The surface to be covered on the sporulation protein YabP, from Halobacteroidaceae, is built mostly from beta strands, with exposed valines and leucines lying among histidines and charged side chains.

The target sequence, which may be one domain of the protein: MEDNKEQKLTLSNREYLELTGVTEVINFTEDAILLESNLGNLTISGENLHVKHLDLENSQLVVTGYVTELKYNQEGKAENFIKRLFK

The starting design, a 94-residue minibinder: GLYEFELKPAKNKEELLELLEEAREESKEFLKENPGVAFMVAVSKKKGKIYYFFQRSEPDEFEIHASPNEYGIDNPTEEQIDEVFDKLIEYVKQ

Here is the predicted structure of the unmutated complex.
Amino acid sequence: MEDNKEQKLTLSNREYLELTGVTEVINFTEDAILLESNLGNLTISGENLHVKHLDLENSQLVVTGYVTELKYNQEGKAENFIKRLFK
Amino acid sequence: GLYEFELKPAKNKEELLELLEEAREESKEFLKENPGVAFMVAVSKKKGKIYYFFQRSEPDEFEIHASPNEYGIDNPTEEQIDEVFDKLIEYVKQ
Repeated sequence: MEDNKEQKLTLSNREYLELTGVTEVINFTEDAILLESNLGNLTISGENLHVKHLDLENSQLVVTGYVTELKYNQEGKAENFIKRLFK
Repeated sequence: GLYEFELKPAKNKEELLELLEEAREESKEFLKENPGVAFMVAVSKKKGKIYYFFQRSEPDEFEIHASPNEYGIDNPTEEQIDEVFDKLIEYVKQ
């Protein structure tokens, strides 16, 4: 019942990653996926990364490809402003 | 990345429907210049958000997914893109 901050991460054979608690996908490339989660911003680094499933209703992300790094970063303060930076 | 999508949550249903039409046209335009890619789109009515992107087609890793709010198509045609967006628009209107 107290699952507002729940997150599960499953990595199989470093080739199949399942993650819950995903609130936003910030950026996606073949080498990195930047996302917001209920436990902070997360960077998935790898090679040939491929989004296999994105379930916005259950905040679930499934990624395939070769995973080299999973890093929780300092919580993003400006990701929503990246496209709106004005000089 | 194969593409970057805009982070632009809709304030209401009408705005979300407008964003879906924009995403449809952008997706078809991208496909004309980049055939042989995989397409994925997901919608949240609750959050007012659309995520759509193209990915490299991977022969042994890609499957087509379909649900009321999420679709994935490997190597889609423009007709399949339109069909997906028609279904998403219907989903959002309900």

At the outset, the binder lays Met40, Ala42, Tyr51 and Phe53 over the target's hydrophobic Val25, Val51, Leu54 and Leu56. Polar contacts surround this patch, including hydrogen bonds from binder Tyr51 to target Glu24 and from binder Glu70 to target His53. All structures and binding outcomes here are computed predictions rather than measurements. Each round mutates the current lead, the best binder so far, and only an improvement is carried forward.

Round 1 changes Gly1 to Asn and Glu61 to Thr. The target is predicted to be engaged about as well as by the starting design. Position 61 gives up a backbone hydrogen bond to target Lys52, which suggests that this link is dispensable.

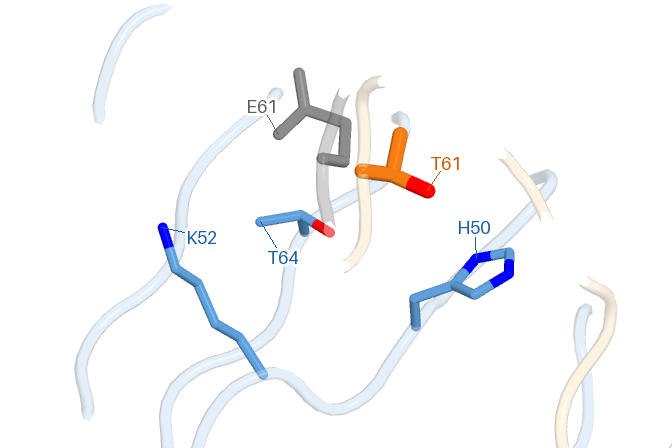
Glu61 to Thr near target His50, Lys52 and Thr64, with the old side chain gray, the new one orange and target residues blue. Each close-up shows one of several predicted models, with close polar atoms joined by dashes; the text follows the consensus of the predictions, so the two can differ.

Round 2 pairs Met40 to Leu with Ile64 to Phe. The modelled grip tightens, and both are kept. Leu40 rests against target Val51, whereas methionine also reached Lys52, and binder Leu2 now meets target Phe28. Phe64 has no steady partner. A compact, branched side chain may suit the hydrophobic patch, but neither mutation can be credited alone.

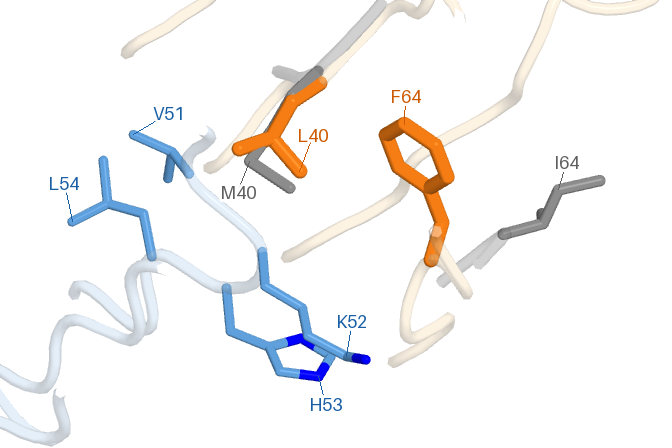
Met40 to Leu and Ile64 to Phe, with target Val51, Lys52, His53 and Leu54.

In round 3, the predicted outcome for Lys49 to Ile and Glu58 to Ala is a wash. Position 49 trades a salt bridge with target Glu24 for contact with Leu56, and binder Tyr51 loses its hydrogen bond to that glutamate. Ala58 still touches target His50. The new packing may offset the polar losses.

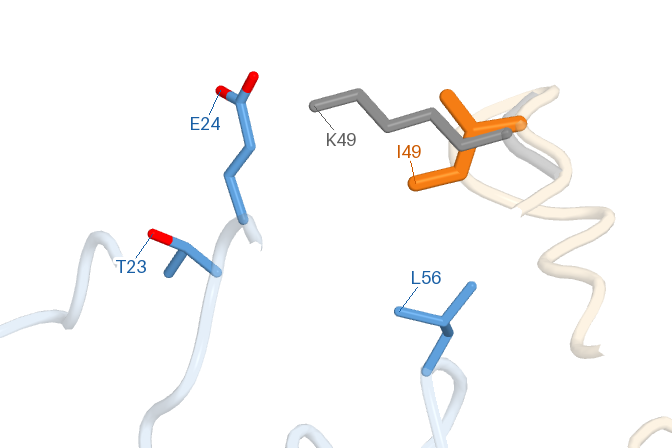
Lys49 to Ile, with target Thr23, Glu24 and Leu56.

Round 4 brings Tyr52 to Met and Glu70 to Asp. Predicted engagement improves, making this the current lead. The shorter Asp70 preserves the hydrogen bond to the backbone of target Leu54 and restores one to His53, while binder Lys47 gains a salt bridge with target Glu24. Position 52 has no steady target contact before or after, though it could contribute indirectly.

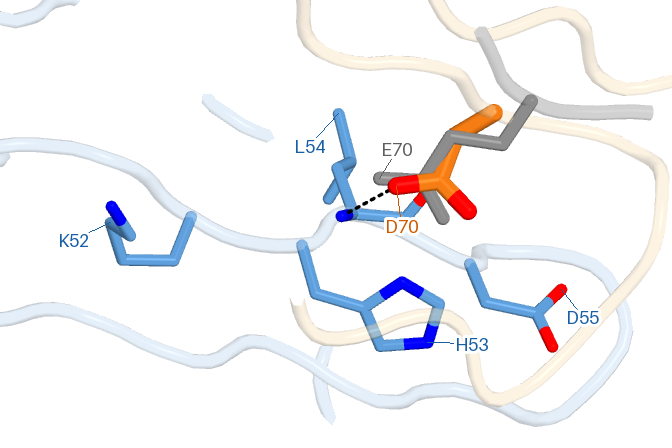
Glu70 to Asp, with target Lys52, His53, Leu54 and Asp55.

Round 5 tries Val43 to Met and Phe64 to Met, and the computed grip loosens. Position 43 still grazes target Glu57, but position 64 loses its faint contact with Lys52 and His53. The cost may lie elsewhere: binder Lys47 loses its salt bridge, and Asp70 sits near the like charge of target Asp55.

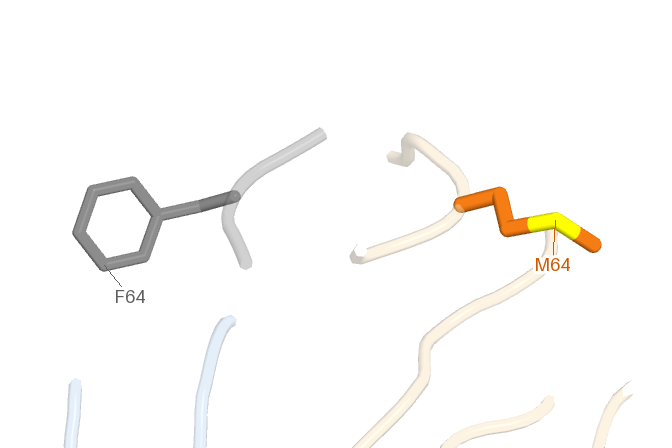
Phe64 to Met, with the old binder laid onto the new pose and no target residue close enough to draw.

For Leu2 to Asn and Arg56 to Glu in round 6, the prediction is neither gain nor loss. Asn2 keeps leucine's partners, but position 56 turns a salt bridge with target Glu30 into a meeting of like charges. New hydrogen bonds elsewhere, to target His50, Leu54 and Glu57, may compensate.

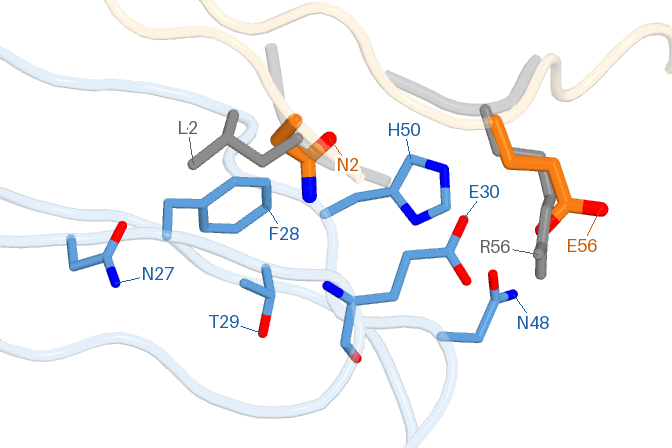
Leu2 to Asn and Arg56 to Glu, with target Phe28, Thr29, Glu30, Asn48 and His50.

Round 7 changes Phe64 to Ser and Asp70 to Lys. The target is predicted to be engaged far worse than by the current lead. The binder cannot be placed reliably, so there are no new contacts to read. Lysine cannot accept hydrogen bonds through its charged side chain as aspartate does, a plausible cause, although losing the ring may also matter.

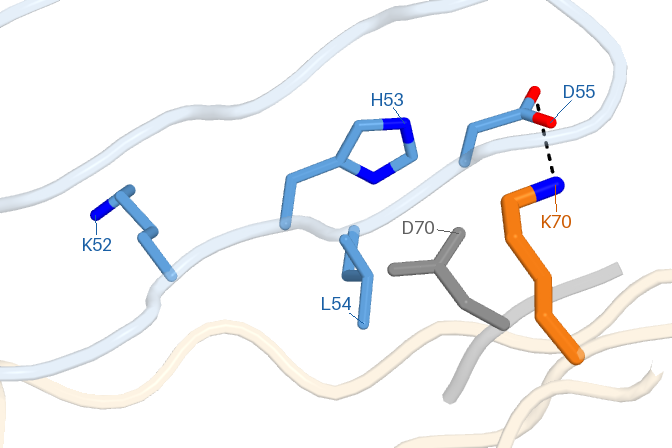
Asp70 to Lys, with target Lys52, His53, Leu54 and Asp55.

In round 8, with Ala66 to Asn and Ser67 to Asn, the modelled grip neither tightens nor loosens. Asn66 finds no steady partner. Asn67 adds a hydrogen bond to target Asp55, perhaps cancelled by the loss of binder Lys47's salt bridge.

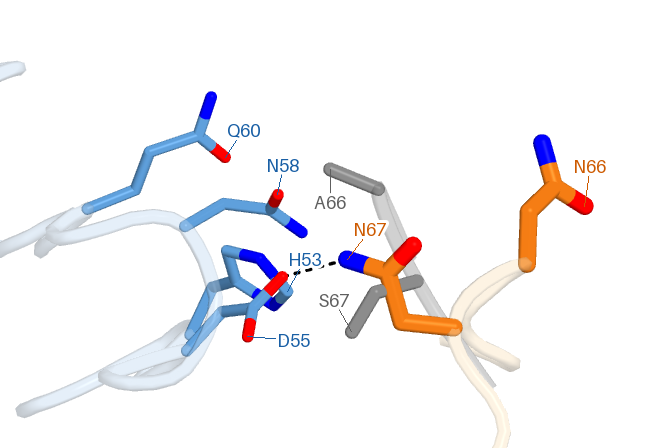
Ala66 to Asn and Ser67 to Asn, with target His53, Asp55, Asn58 and Gln60.

Round 9 combines Ser44 to Lys with Tyr51 to Phe, for a large predicted loss. No trustworthy complex emerges. Phenylalanine lacks the hydroxyl that bonded to target Glu24, and a long lysine may crowd target Leu56 where serine only brushed it. Either could be responsible.

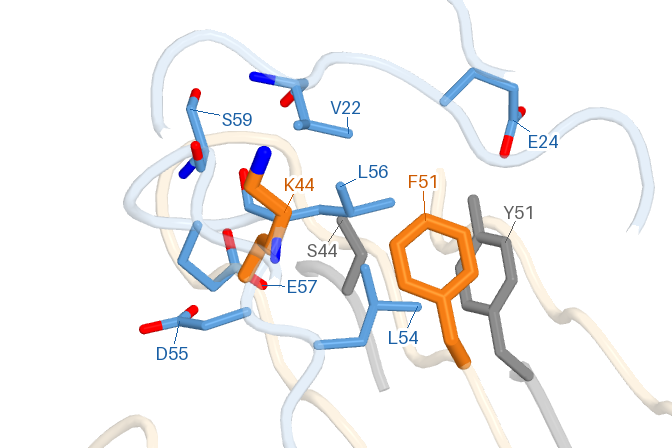
Ser44 to Lys and Tyr51 to Phe laid onto the earlier pose, with target Glu24, Leu54, Leu56 and Glu57.

Round 10 introduces Leu7 to Glu and His65 to Phe. The target is engaged better in the model, and both join the current lead. Where histidine had no lasting contact, Phe65 lies against target His53 and Val62, and binder Ser44 also settles against target Leu56. Since position 7 has no steady partner, burial of the ring is the likelier explanation, though it is not tested alone.

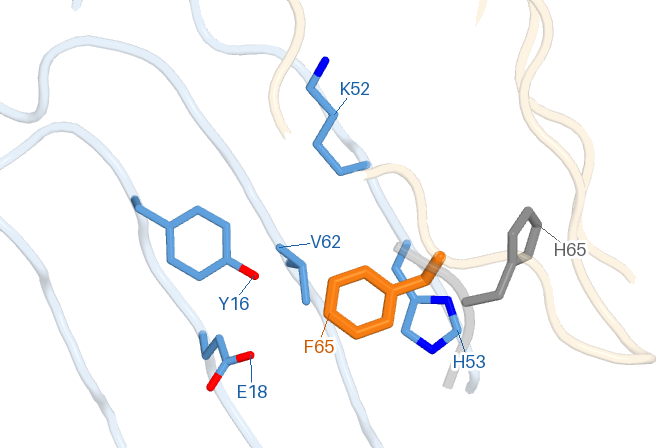
His65 to Phe, with target Tyr16, Lys52, His53 and Val62.

In round 11, with Phe30 to Thr and Leu40 to Gln, the predicted grip weakens. Gln40 bonds to the backbone of target Lys52 but abandons leucine's packing against Val51 and Lys52, apparently a poor trade. Thr30 sits in a binder helix off the interface, where it might affect the fold.

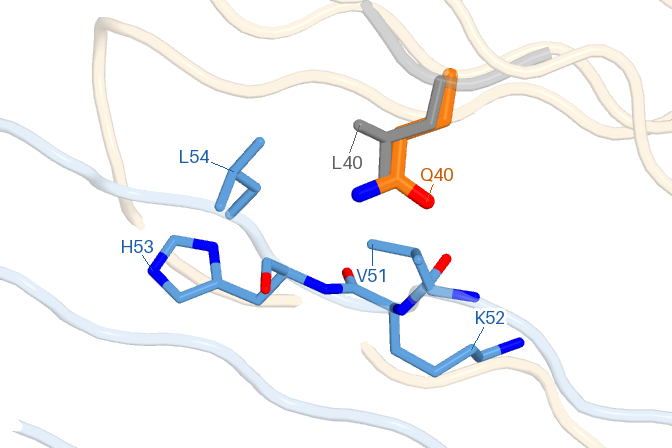
Leu40 to Gln, with target Val51, Lys52, His53 and Leu54.

Round 12 tests Lys45 to Arg and Met52 to Trp, and the computed outcome is a heavy loss. Arg45 retains its backbone hydrogen bond to target Glu57, but the binder shifts, parting its Ser44 and Lys46 from target Leu56 and Glu57. Trp52 makes no steady target contact, so its bulk may act through the binder's own structure.

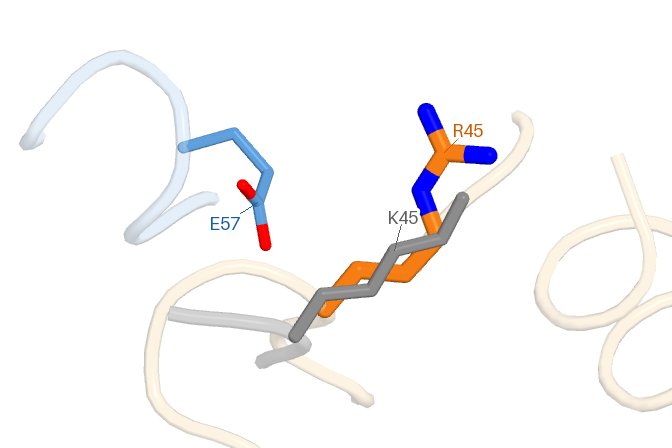
Lys45 to Arg, with target Glu57.

Round 13 changes Gln55 to Asn and Asp70 to Met. Predicted engagement is far worse. The shorter Asn55 loses the hydrogen bond to the backbone of target Val51. Met70 touches target His53 and Leu54 but bonds to neither. Together, these losses suggest that polar anchors along this strand matter.

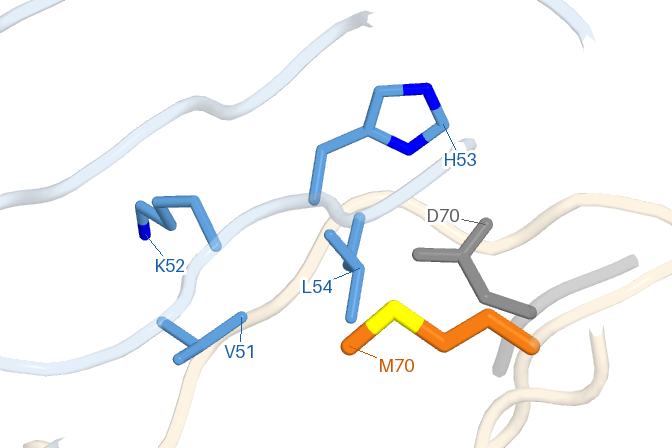
Asp70 to Met, with target Val51, Lys52, His53 and Leu54.

Round 14 makes a single mutation, Glu6 to Arg. The modelled grip tightens, and arginine is kept. Neither side chain holds a steady target contact, so direct contacts do not explain the gain. Nearby, binder Phe5 now meets target Val25 and Asn27, and the backbone of binder Gly1 bonds to target Asn48, hinting at an indirect effect.

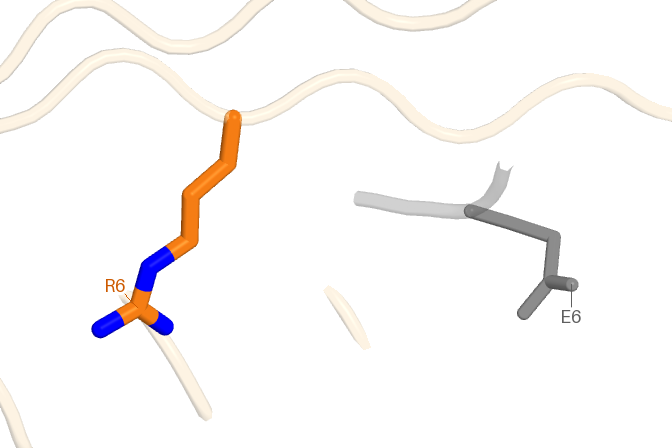
Glu6 to Arg, with the old binder laid onto the new pose and no target residue close enough to draw.

In round 15, Phe62 to Arg gives a large predicted loss. The ring lay against target Glu15, Tyr16 and Thr64, and the residue's backbone bonded to target Lys52. Arginine keeps none of this, and the binder shifts. This loop position appears to be a packing anchor.

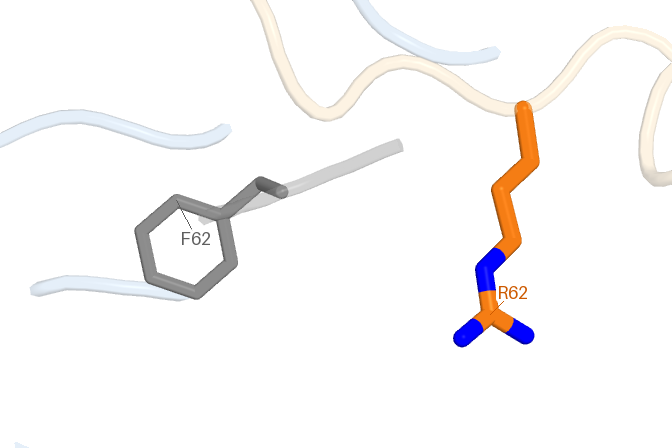
Phe62 to Arg, with the old binder laid onto the new pose and no target residue close enough to draw.

Round 16 pairs Tyr51 to Arg with Phe65 to Tyr. The target is predicted to be engaged far worse than by the current lead. Arg51 forms a salt bridge with target Glu24 and still reaches Leu54 and Leu56, but Tyr65 loses the contacts with target Lys52, His53 and Val62. The added hydroxyl may fit poorly, or arginine may be a poor substitute for a flat ring.

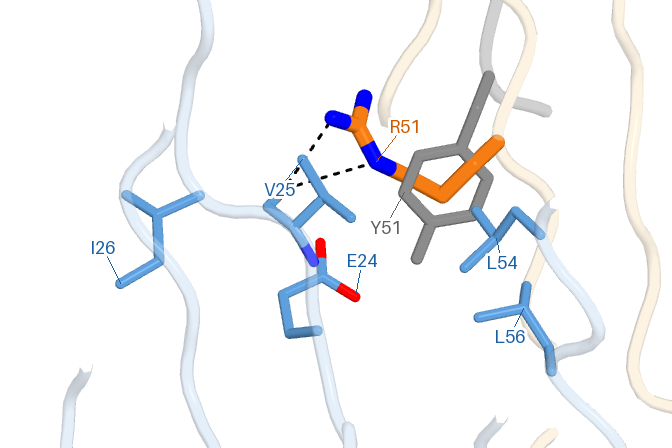
Tyr51 to Arg, with target Glu24, Val25, Ile26, Leu54 and Leu56.

The best design overall comes from round 14. It carries Glu6 to Arg, Leu7 to Glu, Met40 to Leu, Tyr52 to Met, Ile64 to Phe, His65 to Phe and Glu70 to Asp. It is predicted to bind far better than the start, with a confidently modelled interface.

Its sequence: GLYEFREKPAKNKEELLELLEEAREESKEFLKENPGVAFLVAVSKKKGKIYMFFQRSEPDEFEFFASPNDYGIDNPTEEQIDEVFDKLIEYVKQ

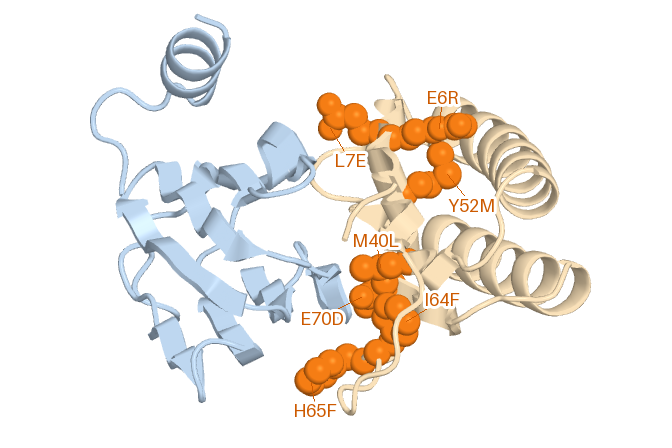
The final complex, with the target pale blue, the binder pale orange and side chains that differ from the start as orange spheres.

The predictions favor a binder that covers target Val25, Phe28, Val51, Leu54 and Leu56 with nonpolar and aromatic side chains, here Phe5, Leu40, Ala42, Tyr51 and Phe53. They also favor phenylalanines at binder loop positions 62 and 65, extending that cover toward target Tyr16, His53 and Val62. Polar groups do best with the appropriate reach: binder Gln55 to the backbone of target Val51, binder Asp70 to target His53 and the Leu54 backbone, and the hydroxyl of binder Tyr51 to target Glu24.

The clearest thing to avoid in the binder is arginine at 62. Paired mutations also argue, less directly, against glutamine at 40, lysine at 44, replacing Tyr51, tryptophan at 52, shortening Gln55, methionine or serine at 64, tyrosine at 65, and losing the carboxylate at 70. The salt bridges from binder positions 49 and 56 appear more negotiable, and the predictions do not reward an extra hydrogen bond in itself.